# Fitting a minibinder to a surface of prolines and acids

The site on this target, a DUF4242 domain-containing protein from Gammaproteobacteria, poses a problem of mixed chemistry. Prolines and other nonpolar residues lie among acidic side chains and exposed loop backbone. A binder has to cover the greasy parts while supplying partners for any polar groups it takes away from water.

All structures and outcomes here are a model's predictions, and none comes from an experiment.

The target sequence: MPMYVIEREVPGAHELTAEQLQEASRQSNAVRNELGSADLQWMHSYISEDKIYCVYIAKDTDIIQEHSRCLDIPISRVCRVGSVTNPTTGGA

The starting minibinder, 92 residues long: SRRKVDERAFKRDLLESLRERRPGASEEELRAAVERRYRTNVGFQAGAFEKMDDAELLDAADRMARVLVRFFGDDYDEETARRIFRRALGVD

Predicted complex (target, then binder):
């Protein structure tokens, strides 16, 4: 299945507490279970100053869009991942 | 001074907008949608908004309105969404 990185505009995201992030994660997991977690796998998310970047492995972008609609959290950008590199790719 | 989010204003204003834009939906469906939209796009961030100054709040309101219109376009027009968020954040 393809990998995707999505952007969400979340003003003040860097101020979210561990408890708030735990609750958001529970809600995300519940929706993934309803949609079929085999078809939408959440890898992790990066919480920056005003944006959240979520990394998914998913059958298509439609299930990603539906997951966000169920959560009522908008997506501002969807990017399909072509390649992943790290220091080992260059022989480190 | 800190600002508190006006939850009542947000929910009232959004409910009025959804009634106009979803004429076939029941009141129960509309109120459930309003509760979800508040929780994930305003309530979740309320603590962060309380720490922002007026310029930051105005920017946050307009960014959220723009993204929500692009993602949930059948629910809003941009002028209406901007008004709803600005009033809820006290920068109208």

The binder meets the target through its second and third helices and adjoining loops. Each trial makes substitutions in the incumbent, the best binder so far, and is judged against it.

## Trial 1: Arg36 to Tyr, Phe44 to Trp

With Tyr36 and Trp44 in helix 2, the design is far less likely to bind, by the model. In the incumbent, Arg36 forms a salt bridge with target Asp72, and Phe44 rests against target Gln20 and Ala24. The variant has no reliable placement, so lost charge and added bulk both remain suspects.

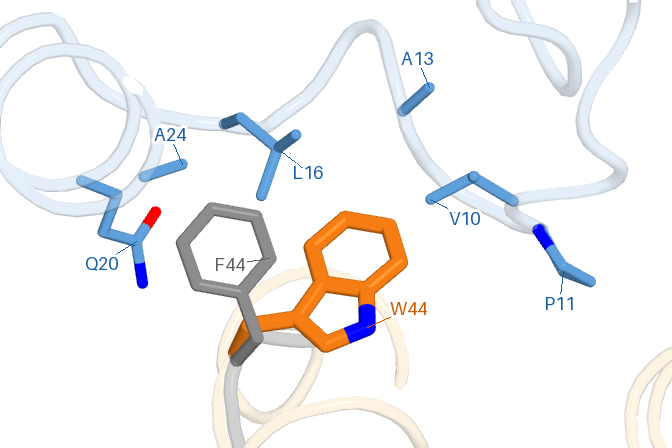
Phe44 to Trp overlaid on the earlier pose, with the old side chain gray, the new one orange, and target residues including Gln20 and Ala24 blue. Only one of the repeated predictions is pictured each time, with dashes for its possible hydrogen bonds; the text follows the consensus of the predictions, so the two can differ.

## Trial 2: Phe44 to Leu, Gln45 to Phe

Leu44 and Phe45 leave the modelled chance of binding about the same, and the incumbent stays. Leu44 keeps target Gln20 and exchanges Ala24 for Leu16. Phe45 also reaches target Leu16, but gives up glutamine's hydrogen bond to the target's Pro11 backbone. New nonpolar contact may offset the losses.

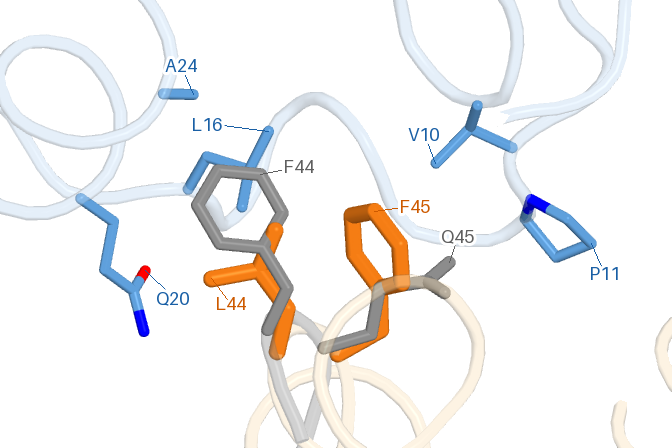
Phe44 to Leu and Gln45 to Phe, beside target Val10, Leu16 and Gln20.

## Trial 3: Phe44 to His, Arg63 to Tyr

The model finds binding less likely with His44 and Tyr63. Arg63, in helix 3, pairs with target Glu9 and Asp50 through salt bridges that neutral tyrosine cannot make, and histidine makes position 44 more polar. Either could matter, but the new contacts are uncertain.

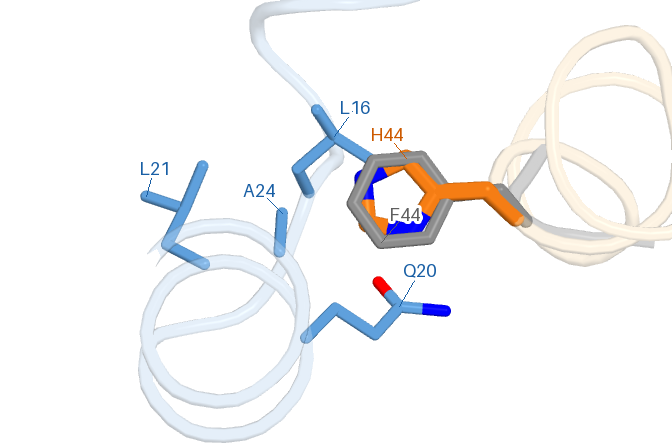
Phe44 to His on the earlier pose, near target Gln20 and Ala24.

## Trial 4: Arg63 to Trp, Phe71 to Val

Combining Trp63 with Val71 makes predicted binding much less likely. The charge at 63 goes, along with a helix 3 ring that spans target Ser68, Arg69, Pro74 and Ile75. No trustworthy complex emerges, and the effects cannot be separated.

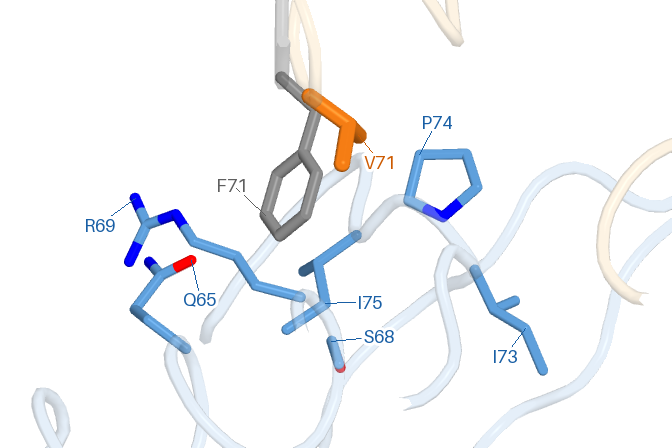
Phe71 to Val on the earlier pose, facing target Ser68, Arg69, Pro74 and Ile75.

## Trial 5: Met52 to Ser

Ser52 alone leaves the design far less likely to bind in the model. Met52 reaches from a binder loop to target Pro11, alongside binder Ala60 and Met64. The variant's position is unresolved, but serine is probably too short and polar to cover the proline ring.

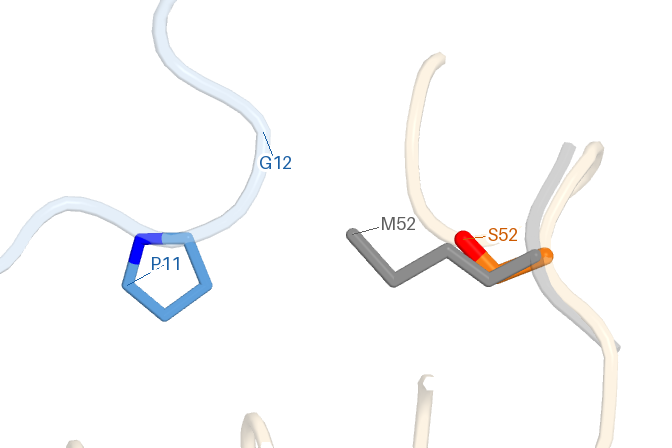
Met52 to Ser on the earlier pose, beside target Pro11 and Gly12.

## Trial 6: Val67 to Ala, Phe71 to Lys

The computed likelihood of binding falls sharply with Ala67 and Lys71. Both original residues touch target Pro74, and Val67 also meets target Glu9. Shrinking one and charging the other plausibly weakens the nonpolar face of helix 3, though there is no dependable structure to check.

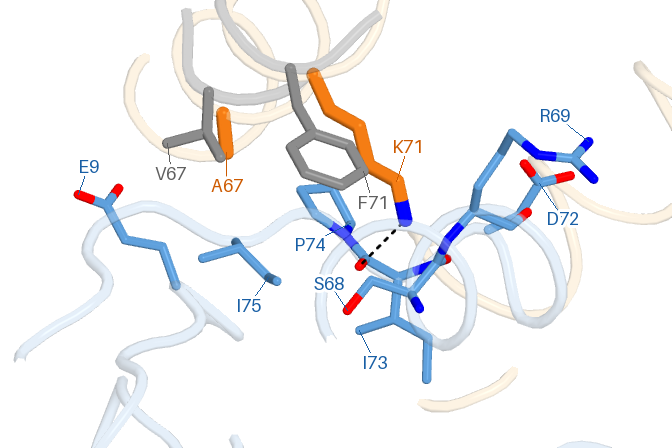
Val67 to Ala and Phe71 to Lys, with target Glu9, Arg69 and Pro74.

## Trial 7: Phe44 to Tyr

By the model, Tyr44 makes binding far less likely. The only addition is a hydroxyl on the ring that lies against target Gln20 and Ala24. It may lack room or a hydrogen-bonding partner, but the model cannot place this variant with confidence.

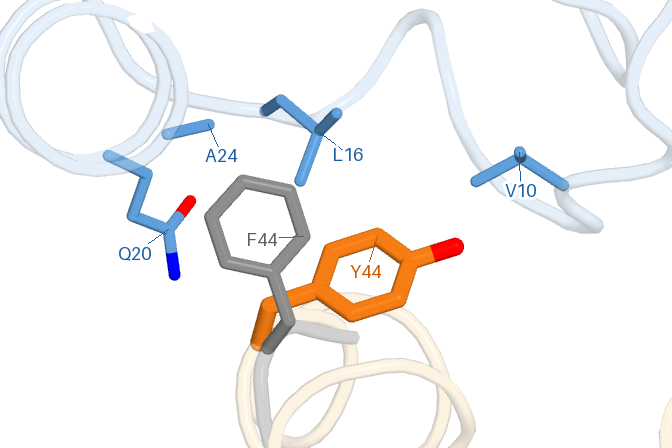
Phe44 to Tyr on the earlier pose, among target Val10, Leu16, Gln20 and Ala24.

## Trial 8: Phe44 to Asn, Lys51 to Arg

A variant with Asn44 and Arg51 is predicted to be less likely to bind. Lys51, in helix 2, forms a salt bridge with target Glu15. Arginine keeps that charge, whereas asparagine removes the ring at 44. Where the new side chains settle is unclear.

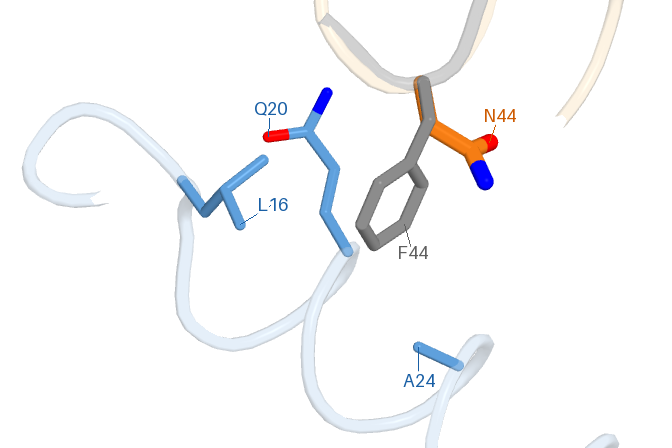
Phe44 to Asn on the earlier pose, near target Leu16, Gln20 and Ala24.

## Trial 9: Phe44 to Asn

On its own, Asn44 also lowers the modelled chance of binding, so the previous decline need not involve Arg51. The complex is again uncertain, but a small amide seems a poor replacement for a nonpolar ring against target Gln20 and Ala24. The starting design remains the incumbent.

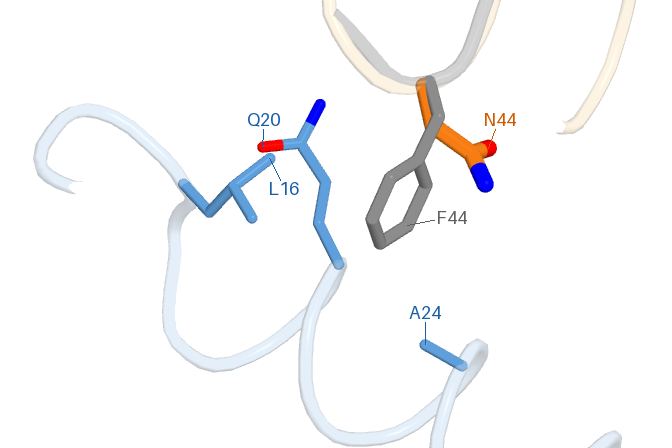
Phe44 to Asn alone on the earlier pose, with target Leu16, Gln20 and Ala24.

## Trial 10: Thr40 to Asn

With Asn40 in helix 2, the design is far more likely to bind, by the model, and becomes the incumbent. Thr40 hydrogen-bonds to the backbone of target Leu71 and Asp72 and touches Ile73. Asn40 keeps the Leu71 and Ile73 contacts and trades the Asp72 bond for one to target Gln27.

Elsewhere, binder Arg39 also bonds to Gln27, binder Arg36 bonds to the target's Cys70 backbone, and binder Lys51 settles against target Glu15. Asparagine's longer reach may let it link polar groups on separate target helices.

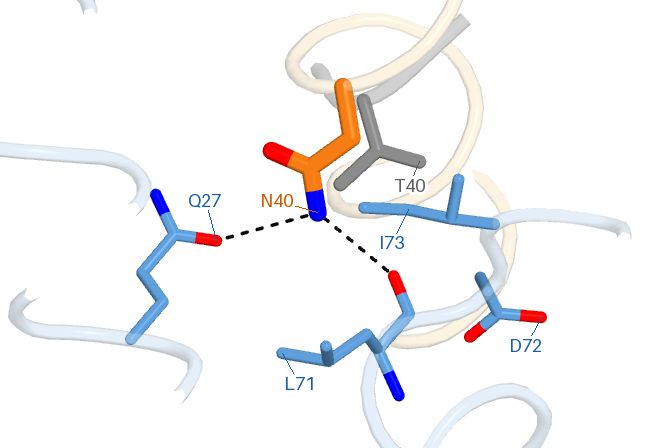
Thr40 to Asn, with target Gln27, Leu71, Asp72 and Ile73.

## Trial 11: Ala60 to Tyr

Putting Tyr60 in helix 3 makes the design much less likely to bind, the model predicts. Like alanine, it touches target Pro11, and binder Gln45 and Phe49 now press there too. However, hydrogen bonds to target Cys70 and Gln20 disappear, suggesting that the large ring displaces helix 2.

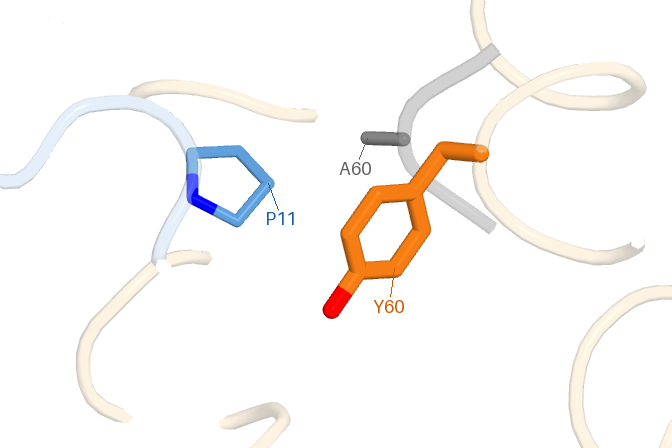
Ala60 to Tyr beside target Pro11.

## Trial 12: Phe71 to Ile

Predicted binding becomes far less likely with Ile71. It retains target Arg69, Pro74 and Ile75 but misses Ser68, while binder Phe72 loses target Ile73. Being nonpolar is apparently not enough here, and the breadth of the flat ring may matter.

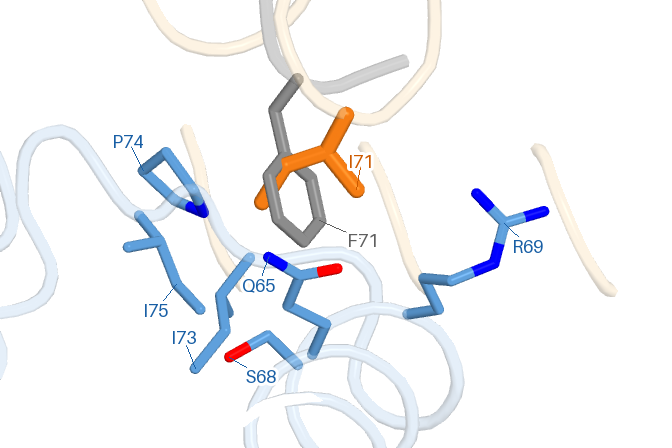
Phe71 to Ile, with target Ser68, Arg69, Pro74 and Ile75.

## Trial 13: Arg36 to Asn, Gln45 to Ile

The model rates Asn36 with Ile45 as less likely to bind. Asn36 still touches target Asp72, but without the salt bridge or the bond to target Cys70. Ile45 gains target Gly12 and Leu16 while losing the Pro11 backbone bond. The added packing does not seem to repay the polar losses.

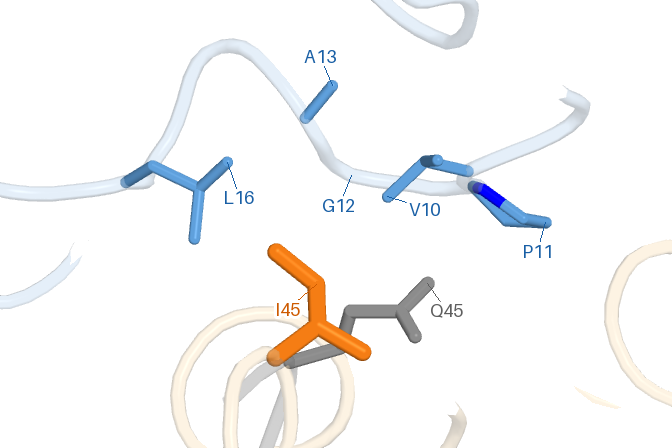
Gln45 to Ile, near target Val10, Pro11, Gly12 and Leu16.

## Trial 14: Gln45 to Met

Met45 reduces the computed likelihood of binding. It lies against target Val10 and Pro11 but cannot donate glutamine's hydrogen bond, and the bonds from binder Arg36 to target Cys70 and binder Arg39 to target Gln27 also vanish. The amide probably helps seat the helix, although trial 2 suggests its loss can be offset.

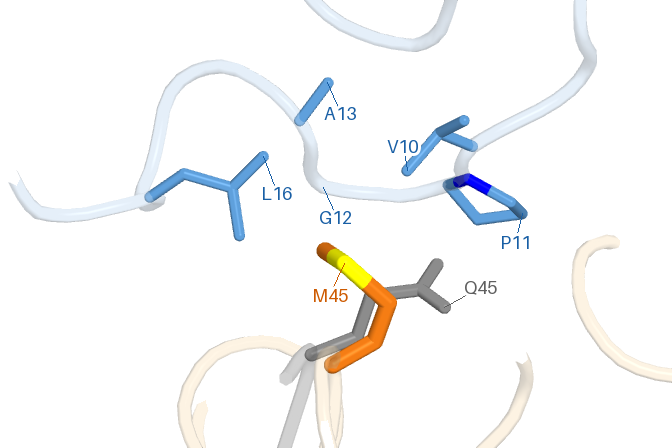
Gln45 to Met, beside target Val10, Pro11 and Leu16.

## Trial 15: Phe44 to Leu, Phe71 to Val

Together, Leu44 and Val71 make binding far less likely in the model. Smaller side chains replace the rings facing target Gln20 and Pro74, and no clear binding arrangement remains. Trial 12 makes position 71 a plausible cause, but this pair does not isolate it.

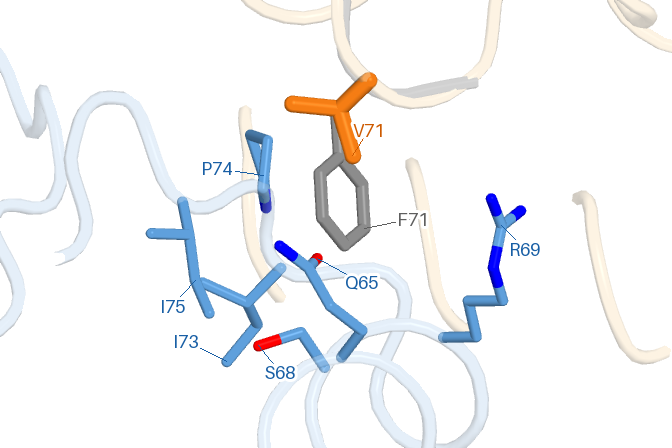
Phe71 to Val, with target Ser68, Arg69, Pro74 and Ile75.

## Trial 16: Ala33 to Arg, Phe72 to Lys

The design carrying Arg33 and Lys72 is less likely to bind, by the model. Position 33, in helix 2, only grazes target Asp72 before and after. The binder's loop residue Phe72 covers target Arg69, Asp72, Ile73 and Pro74, whereas lysine merely brushes Arg69 and Asp72. Binder Arg36 also loses its salt bridge, and both losses may contribute.

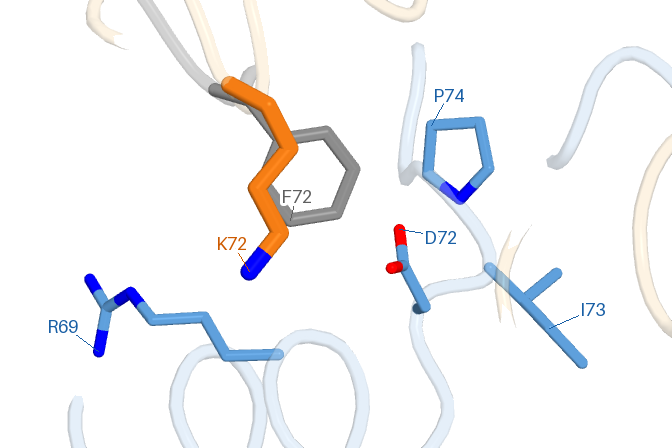
Phe72 to Lys, near target Arg69, Asp72, Ile73 and Pro74.

## Trial 17: Phe44 to Leu, Gln45 to Tyr

Leu44 with Tyr45 sharply lowers the predicted chance of binding. Both reach target Leu16, but hydrogen bonds to target Gln20 and Pro11 are lost, as is packing against Glu23 and Ala24. The similar pair in trial 2 keeps the Gln20 bond, which may explain the difference, though it faces a different incumbent.

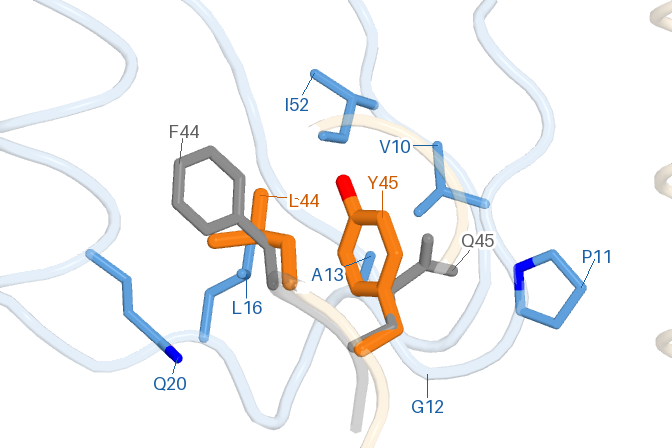
Phe44 to Leu and Gln45 to Tyr, among target Val10, Pro11, Leu16 and Gln20.

## Trial 18: Leu68 to His, Arg70 to Glu

His68 and Glu70, in helix 3, make the design more likely to bind according to the model, and both are kept. Histidine touches target Pro74 as leucine does, and neither residue at 70 has a lasting target contact. Binder Phe44 exchanges target Glu23 for Leu16, while binder Arg36 and Arg39 lose their bonds to target Cys70 and Gln27. These contacts do not explain the gain, and neither substitution can be credited alone.

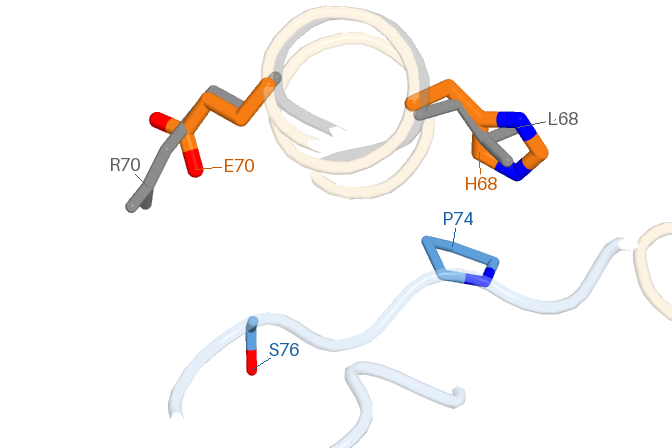
Leu68 to His and Arg70 to Glu, with target Pro74 and Ser76.

## The resulting design

The best design carries Thr40 to Asn, Leu68 to His and Arg70 to Glu. By the model, it is far more likely to bind than the start, and its interface is predicted with confidence.

Its sequence: SRRKVDERAFKRDLLESLRERRPGASEEELRAAVERRYRNNVGFQAGAFEKMDDAELLDAADRMARVHVEFFGDDYDEETARRIFRRALGVD

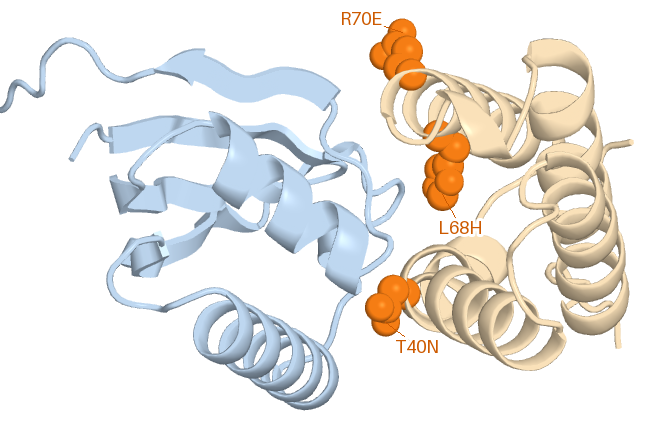
The final complex, with the target pale blue, the binder pale orange and side chains that differ from the start as orange spheres.

## What this target wants from a binder

Along helix 2, the predictions favor well-placed amides: Asn40 linking target Gln27 to the Leu71 backbone, and Gln45 bonding to the target's Pro11 backbone. They also favor phenylalanine at binder positions 44 and 71, with a long nonpolar Met52 and a small Ala60 around target Pro11.

The preferred design meets the target's acids with positive charge, pairing binder Arg36 and Arg37 with Asp72, Lys51 with Glu15, and Arg63 with Glu9 and Asp50. Its Val67, His68 and Phe72 gather around target Pro74, with its Glu70 making no lasting contact. None of these is tested singly, so their individual value is less certain.

The predictions argue against polar side chains at binder position 44, a short polar one at 52, bulk at 60 and removal of the ring at 71. Trading hydrogen bonds for extra nonpolar contact at best breaks even in these trials.